# Reshaping an antibody Fv against an anti-sigma factor antagonist

Let's begin with the surface our antibody Fv covers. On the target, an anti-sigma factor antagonist, a helix presents leucines among arginines and lysines, next to a stretch of glycines and hydrophobic side chains.

Target: MQVIESGVEDLNLAALEGRLDTATVPAVEQDLLALVKGKGLVLDLSGVRFVSSAGLRVLLKAAKAARAGGSGFAACGLQPAVHEVFEIGGFLQIIPTFATRGEAIAALR

Starting Fv: VH: QVQLVQSGAEVKKPGSSVKVSCKASGGFDPYYGISWVRQAPGQGLEWMGGIDFFLEELNYAQKFQGRVTITADESTSTAYMELSSLRSEDTAVYYCARVLSLGYKFDFWGQGTLVTVSS VL: DIVMTQSPDSLAVSLGERATINCKSSQSLLYKYNGKNGLAWYQQKPGQPPKLLIYWADKRESGVPDRFSGSGSGTDFTLTISSLQAEDVAVYYCQQIYDELITFGQGTKVEIK

Predicted complex (target, then binder):
Amino acid sequence: MQVIESGVEDLNLAALEGRLDTATVPAVEQDLLALVKGKGLVLDLSGVRFVSSAGLRVLLKAAKAARAGGSGFAACGLQPAVHEVFEIGGFLQIIPTFATRGEAIAALR
Amino acid sequence: QVQLVQSGAEVKKPGSSVKVSCKASGGFDPYYGISWVRQAPGQGLEWMGGIDFFLEELNYAQKFQGRVTITADESTSTAYMELSSLRSEDTAVYYCARVLSLGYKFDFWGQGTLVTVSS
Amino acid sequence: DIVMTQSPDSLAVSLGERATINCKSSQSLLYKYNGKNGLAWYQQKPGQPPKLLIYWADKRESGVPDRFSGSGSGTDFTLTISSLQAEDVAVYYCQQIYDELITFGQGTKVEIK
């Protein structure tokens, strides 16, 4: 997970790559939940080609933490296969999604 | 199409317990949970608690904390609500309802189970 | 707990006329993270379970007639039936799902005048 400067105060930006699954989730979960506390988070998923149910659970935990803390949370750059997983699971109703980082940052500003 | 089928009506004595079942038919939906809502005769809806299978979370309304136990058997797609130390004011129809994770709507409801508590 | 208060408790409306039901919450239901309100509306006919009408305060559930609409934000919400039909005679409940401890309004009975 790469943390990147968003250019916006109180807004974190992070990028994930590869897979978000049972093998990779333990390495990122705590850091992801920390990034959404007290600040907004834009999560760039453009480098993620696969999200398992374990990966979706972590994303929902982040959304719940943002909801409880009154901070924004958005995803961007979903590859078609990942977008379909979000759509089928109903997560497009829960996690705002955007095509680009710029659009996600603007929405959370 | 999801259908929630509940167990049949029960008549119970004060001080006893009741366990109501709620079976989800249809395909798999790994992103949902079950809530329990009751309605006393002529009264409004009262949420008792719920279980989220995906987030593995369990919440109870404060009024029922200590008397209600919500469980599930995922292999049979069946949720259970057990209410102990029954009183006459527990006479109600008990509903189960499906909710997606992070619960923003209760889109499917069981048919209801009448529990009558009388001496 | 978030207290949900509906008004009126009952409402008599002529067929084809507008029915308006109000719901007020003891605190804001607006989620900052996604800009939506954690409020839903249900219809319940005698002897039946509740049926979902509206979620996110203003989104109509699939299969619900377009004469039903929801509006409002924060603490004040409205369910509107633009042209009351005979089959709309029911009790209507608002529900908050903002808090993990879910609560309902007391209900509003809608009858034909």

Nothing here has been assayed; all structures and effects on binding are a model's predictions. Numbering is sequential along each chain, and residues without a heavy-chain or light-chain label are the target's. Each round modifies the incumbent, our best design so far, and its replacements carry forward only if it takes over.

## Round 1: heavy-chain F to I at position 54; light-chain Y to W at position 55

This pair is predicted to strengthen binding and becomes the incumbent. Isoleucine gives up S53 and F91 but keeps L56, R57 and L60. Tryptophan, in the framework, rests against Q93, which tyrosine only grazed. Either change could explain the gain.

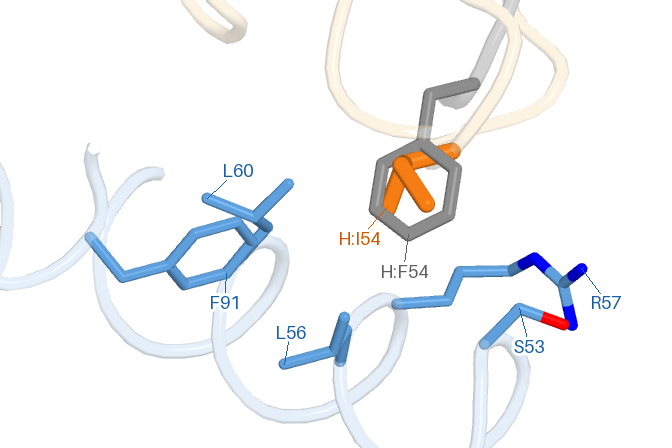
Heavy-chain F (gray) to I (orange) at position 54, with target L56, R57, L60 and F91 (blue). Each close-up shows one of several predicted models, with close polar atoms joined by dashes; the description keeps to bonds found in a majority of the models.

## Round 2: heavy-chain Y to F at position 31, L to N at 55

Predicted affinity is lower. The antibody shifts, and phenylalanine trades G89 for more of the helix. Asparagine meets K64 instead of L60 and K61, plausibly sacrificing hydrophobic packing.

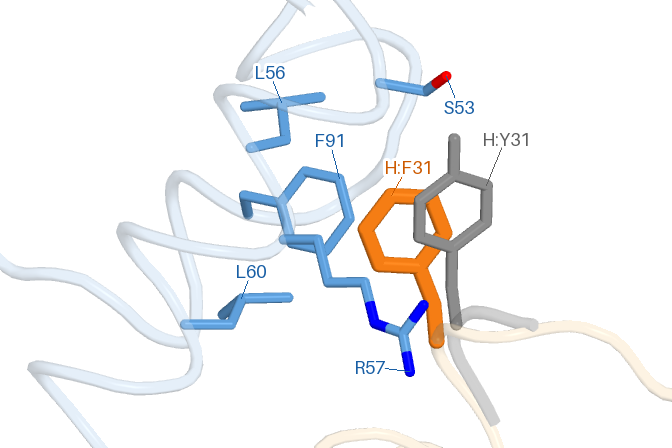
Heavy-chain Y to F at position 31, old binder overlaid on the new pose, near L56, R57 and F91.

## Round 3: heavy-chain Y to L at position 31, L to Q at 55

These replacements are predicted to weaken binding sharply. The new leucine keeps L56 and F91 but loses G89. Glutamine, like asparagine before it, leaves L60 and K61 for K64, suggesting that amides suit that spot poorly.

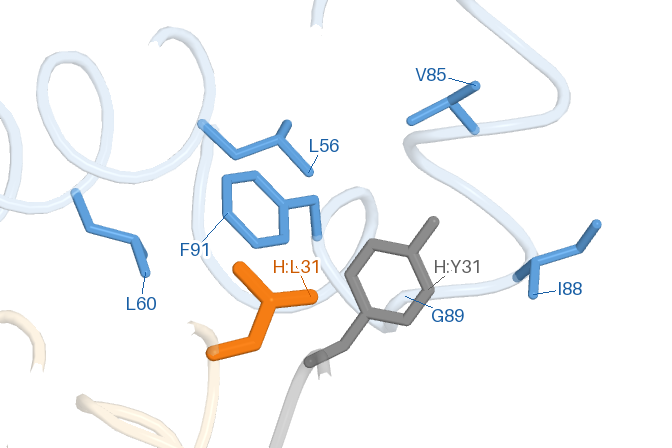
Heavy-chain Y to L at position 31, near L56, G89 and F91.

## Round 4: heavy-chain Y to F at position 32, L to F at 55

The pair is predicted to be harmful. Neither ring at position 32 holds a steady contact. At 55, phenylalanine keeps L60 and K61 and adds K64, but heavy-chain I54 loses L56, so the bulk may disturb its neighbour.

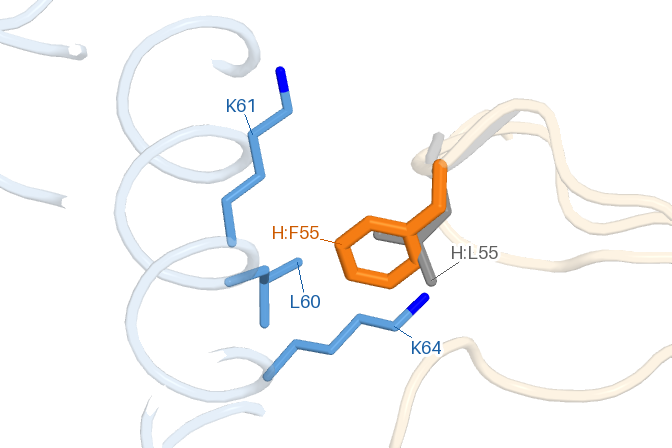
Heavy-chain L to F at position 55, old binder overlaid on the new pose, near L60, K61 and K64.

## Round 5: heavy-chain E to P at position 57, Y to R at 104

Predicted affinity is far lower. Glutamate had a salt bridge with K64, and tyrosine brushed R67. The new complex cannot be placed reliably, so a lost bridge or repulsion between arginines remains conjecture.

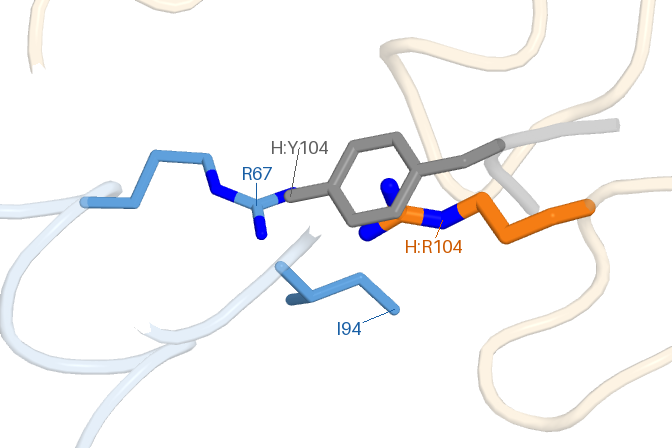
Heavy-chain Y to R at position 104, with R67 and I94.

## Round 6: heavy-chain L to N at position 55; light-chain K to A at position 59

This combination is predicted to weaken binding. Asparagine again swaps L60 and K61 for K64, the antibody moves, and heavy-chain E56 loses its salt bridge with R57. Alanine forfeits only a faint contact with Q93, making asparagine the likelier cause.

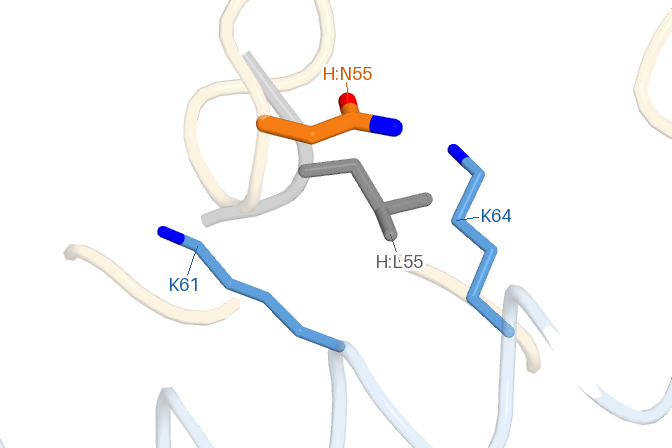
Heavy-chain L to N at position 55, old binder overlaid on the new pose, near K61 and K64.

## Round 7: heavy-chain Y to N at position 31; light-chain Y to L at position 31

Predicted affinity is higher, and we keep both. Asparagine retains G89 and F91 while releasing L56. Leucine lies against R67 without tyrosine's hydrogen bond, and light-chain E100 gains a salt bridge there. Perhaps removing the tyrosine frees R67 for a charged partner.

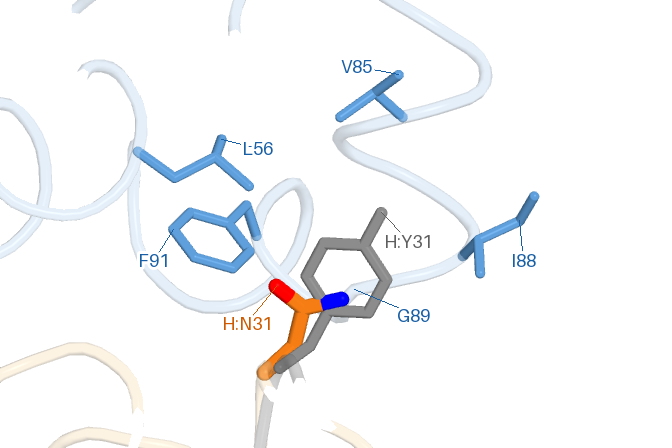
Heavy-chain Y to N at position 31, near L56, G89 and F91.

## Round 8: heavy-chain Y to E at position 32, S to A at 101; light-chain L to K at position 31, D to R at 99

This set is predicted to be very harmful. The pose changes, glutamate finds no steady partner, and alanine loses serine's contact with L60. The new lysine and arginine both sit near R67, where like charges probably repel.

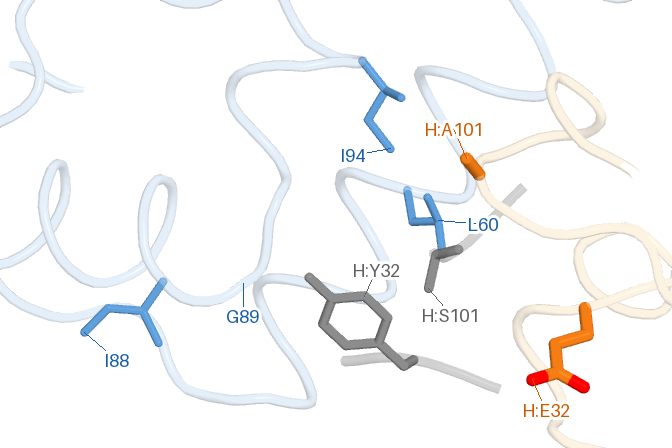
Heavy-chain Y to E at position 32 and S to A at 101, with L60, I88, G89 and I94.

## Round 9: heavy-chain G to A at position 103, K to S at 105

These are predicted to be harmless but no help, so the incumbent stays. Neither original residue holds the target steadily, and alanine merely skims I94. Nearby gains and losses may cancel.

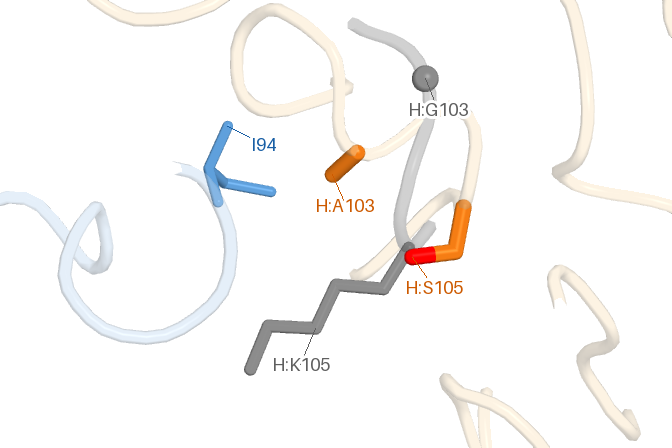
Heavy-chain G to A at position 103 and K to S at 105, with I94.

## Round 10: heavy-chain S to N at position 101; light-chain K to D at position 32

Here predicted affinity drops. The two positions keep their respective partners, L60 and G70, although heavy-chain N31 loses F91. The contacts offer little explanation.

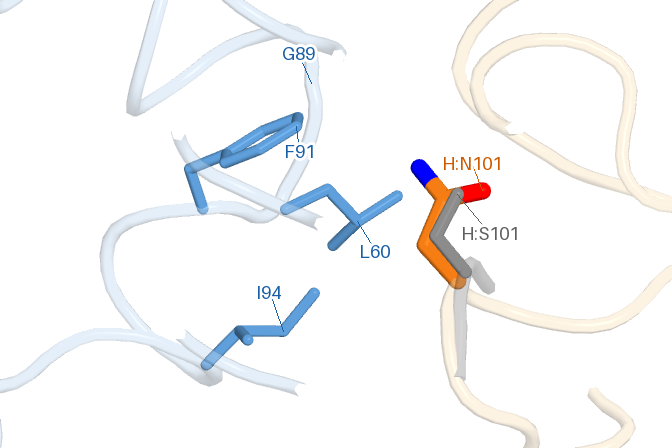
Heavy-chain S to N at position 101, near L60, F91 and I94.

## Round 11: heavy-chain L to I at position 102; light-chain K to Q at position 59, I to L at 97, D to T at 99

Binding is predicted to weaken greatly. Isoleucine at 102 exchanges A63 for I94, so its branching may fit the helix less well. Glutamine drifts from Q93, threonine removes a negative charge near R67, and new backbone hydrogen bonds to R67 apparently cannot compensate.

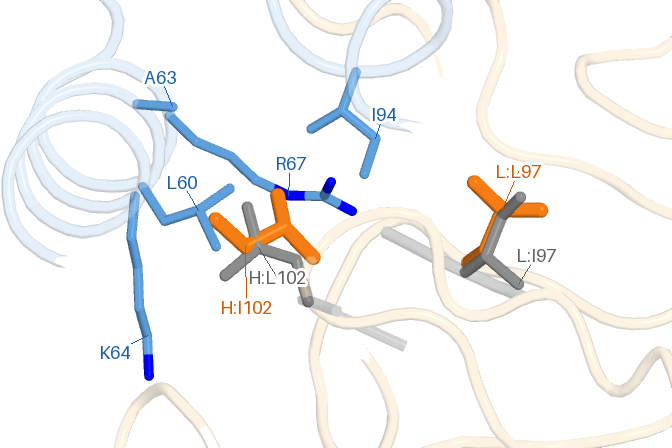
Heavy-chain L to I at position 102 and light-chain I to L at 97, with A63, R67 and I94.

## Round 12: heavy-chain I to L at position 54, Y to W at 104

The predicted effect is harmful. Leucine trades S53 and L56 for F91. Tryptophan leans on R67, abandoning tyrosine's hydrogen bond there and its contact with I94. Light-chain E100 loses its bridge to R67, possibly through crowding.

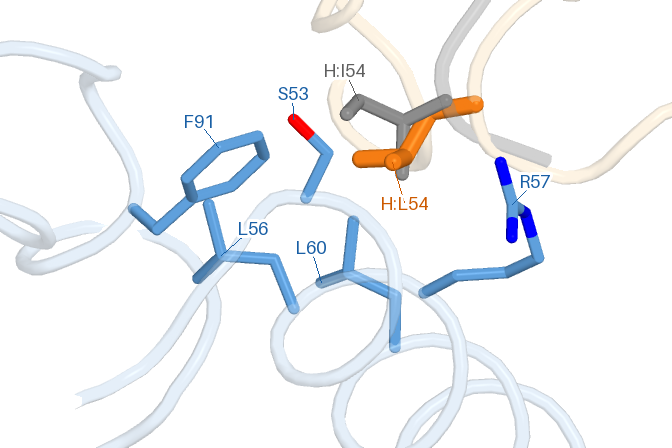
Heavy-chain I to L at position 54, near S53, L56 and F91.

## Round 13: heavy-chain I to Q at position 54, L to D at 102

Predicted affinity falls steeply. Glutamine hydrogen-bonds to the S53 backbone but loses L56, while aspartate gains I94 but loses A63 and K64. Both put polar groups against L60, where shedding water is probably costly.

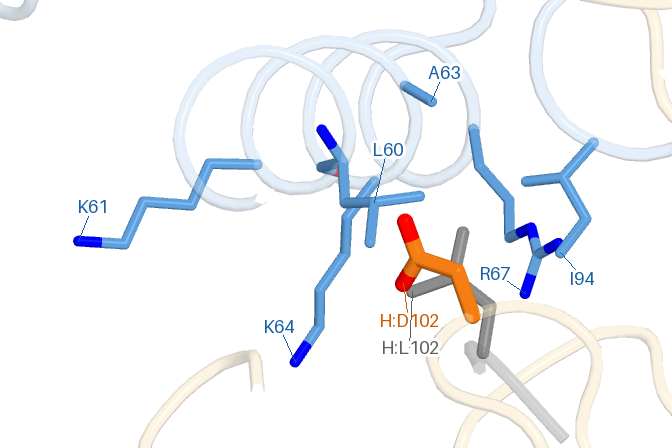
Heavy-chain L to D at position 102, near L60, A63 and K64.

## Round 14: heavy-chain L to F at position 102, Y to T at 104

Together these are predicted to weaken binding. Phenylalanine reaches more of the target, but both positions lose their hydrogen bonds to R67, and light-chain E100 loses its bridge. The added contacts seem insufficient repayment.

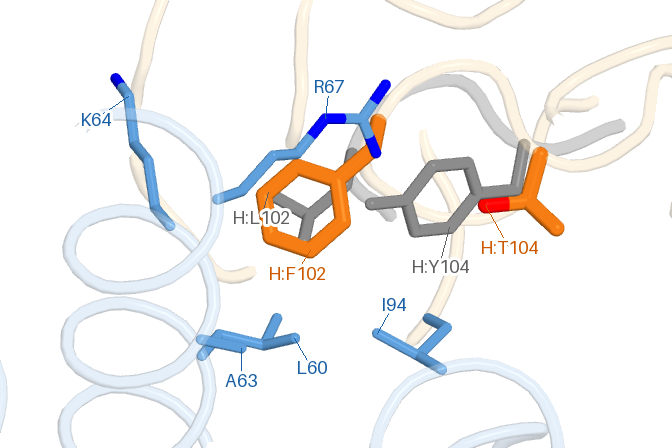
Heavy-chain L to F at position 102 and Y to T at 104, with L60, R67 and I94.

## Round 15: heavy-chain Y to R at position 32, L to I at 58; light-chain G to Q at position 35, I to T at 97

This set is predicted to be helpful, and all four enter the incumbent. Where tyrosine only brushed I88 and G89, arginine hydrogen-bonds to their backbones, presumably at the carbonyl oxygens. The others make little or no contact, so arginine is the likeliest contributor, though it is never tested alone.

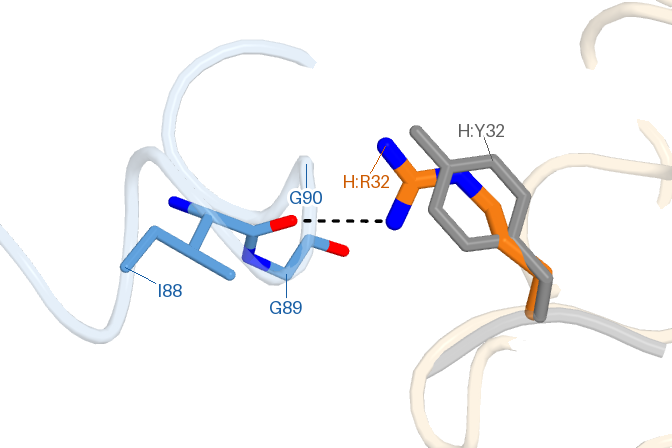
Heavy-chain Y to R at position 32, near I88, G89 and G90.

## Round 16: heavy-chain E to Y at position 56; light-chain N to F at position 34

Predicted affinity is much lower. Phenylalanine extends from P96 onto Q93 and I94, but tyrosine reduces the R57 salt bridge to simple packing, and heavy-chain R32 loses its bond to I88. The polar losses may dominate.

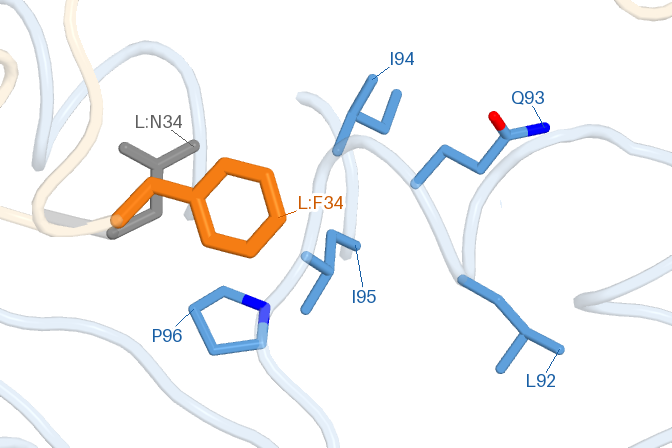
Light-chain N to F at position 34, near Q93, I94 and P96.

## Round 17: heavy-chain N to H at position 31, E to Y at 57, L to Y at 100, Y to W at 104

These are predicted to weaken binding severely. Histidine adds F91, but tyrosine at 57 forfeits the K64 salt bridge, and tyrosine at 100 loses I94 and scarcely reaches G90. Tryptophan moves from I94 to R67, again alongside loss of the light-chain E100 bridge. Several losses probably add up.

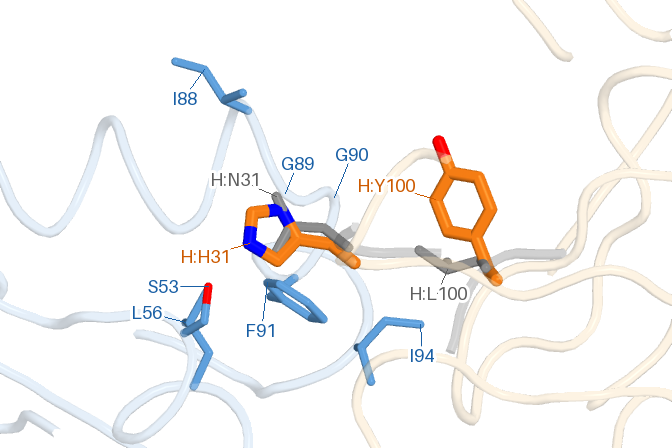
Heavy-chain N to H at position 31 and L to Y at 100, with G89, G90, F91 and I94.

## What this target wants

The best design comes from round 15 and includes the replacements of rounds 1 and 7. Its interface is confidently modelled, and its predicted affinity is far higher than at the start.

Final Fv: VH: QVQLVQSGAEVKKPGSSVKVSCKASGGFDPNRGISWVRQAPGQGLEWMGGIDFILEEINYAQKFQGRVTITADESTSTAYMELSSLRSEDTAVYYCARVLSLGYKFDFWGQGTLVTVSS VL: DIVMTQSPDSLAVSLGERATINCKSSQSLLLKYNQKNGLAWYQQKPGQPPKLLIWWADKRESGVPDRFSGSGSGTDFTLTISSLQAEDVAVYYCQQTYDELITFGQGTKVEIK

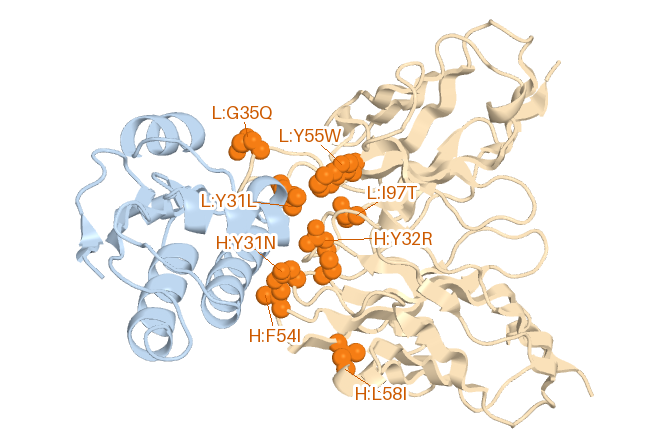
The final complex, with the target pale blue, the binder pale orange and changed side chains as orange spheres.

Because replacements always came in groups, our lessons are inferences. The predictions favor aliphatic side chains around L60, namely heavy-chain I54, L55 and L102, with heavy-chain L100 and Y104 covering I94 and light-chain W55 on Q93.

They also favor glutamates facing the helix's positive charges: heavy-chain E56 for R57, heavy-chain E57 for K64 and light-chain E100 for R67. Exposed backbone suits hydrogen-bond donors, such as heavy-chain R32 at I88 and G89, and light-chain Y33 at I94.

They disfavor polar or bulkier substitutes in the aliphatic cluster, positive charge beside R67, and aromatic packing bought at the price of a salt bridge.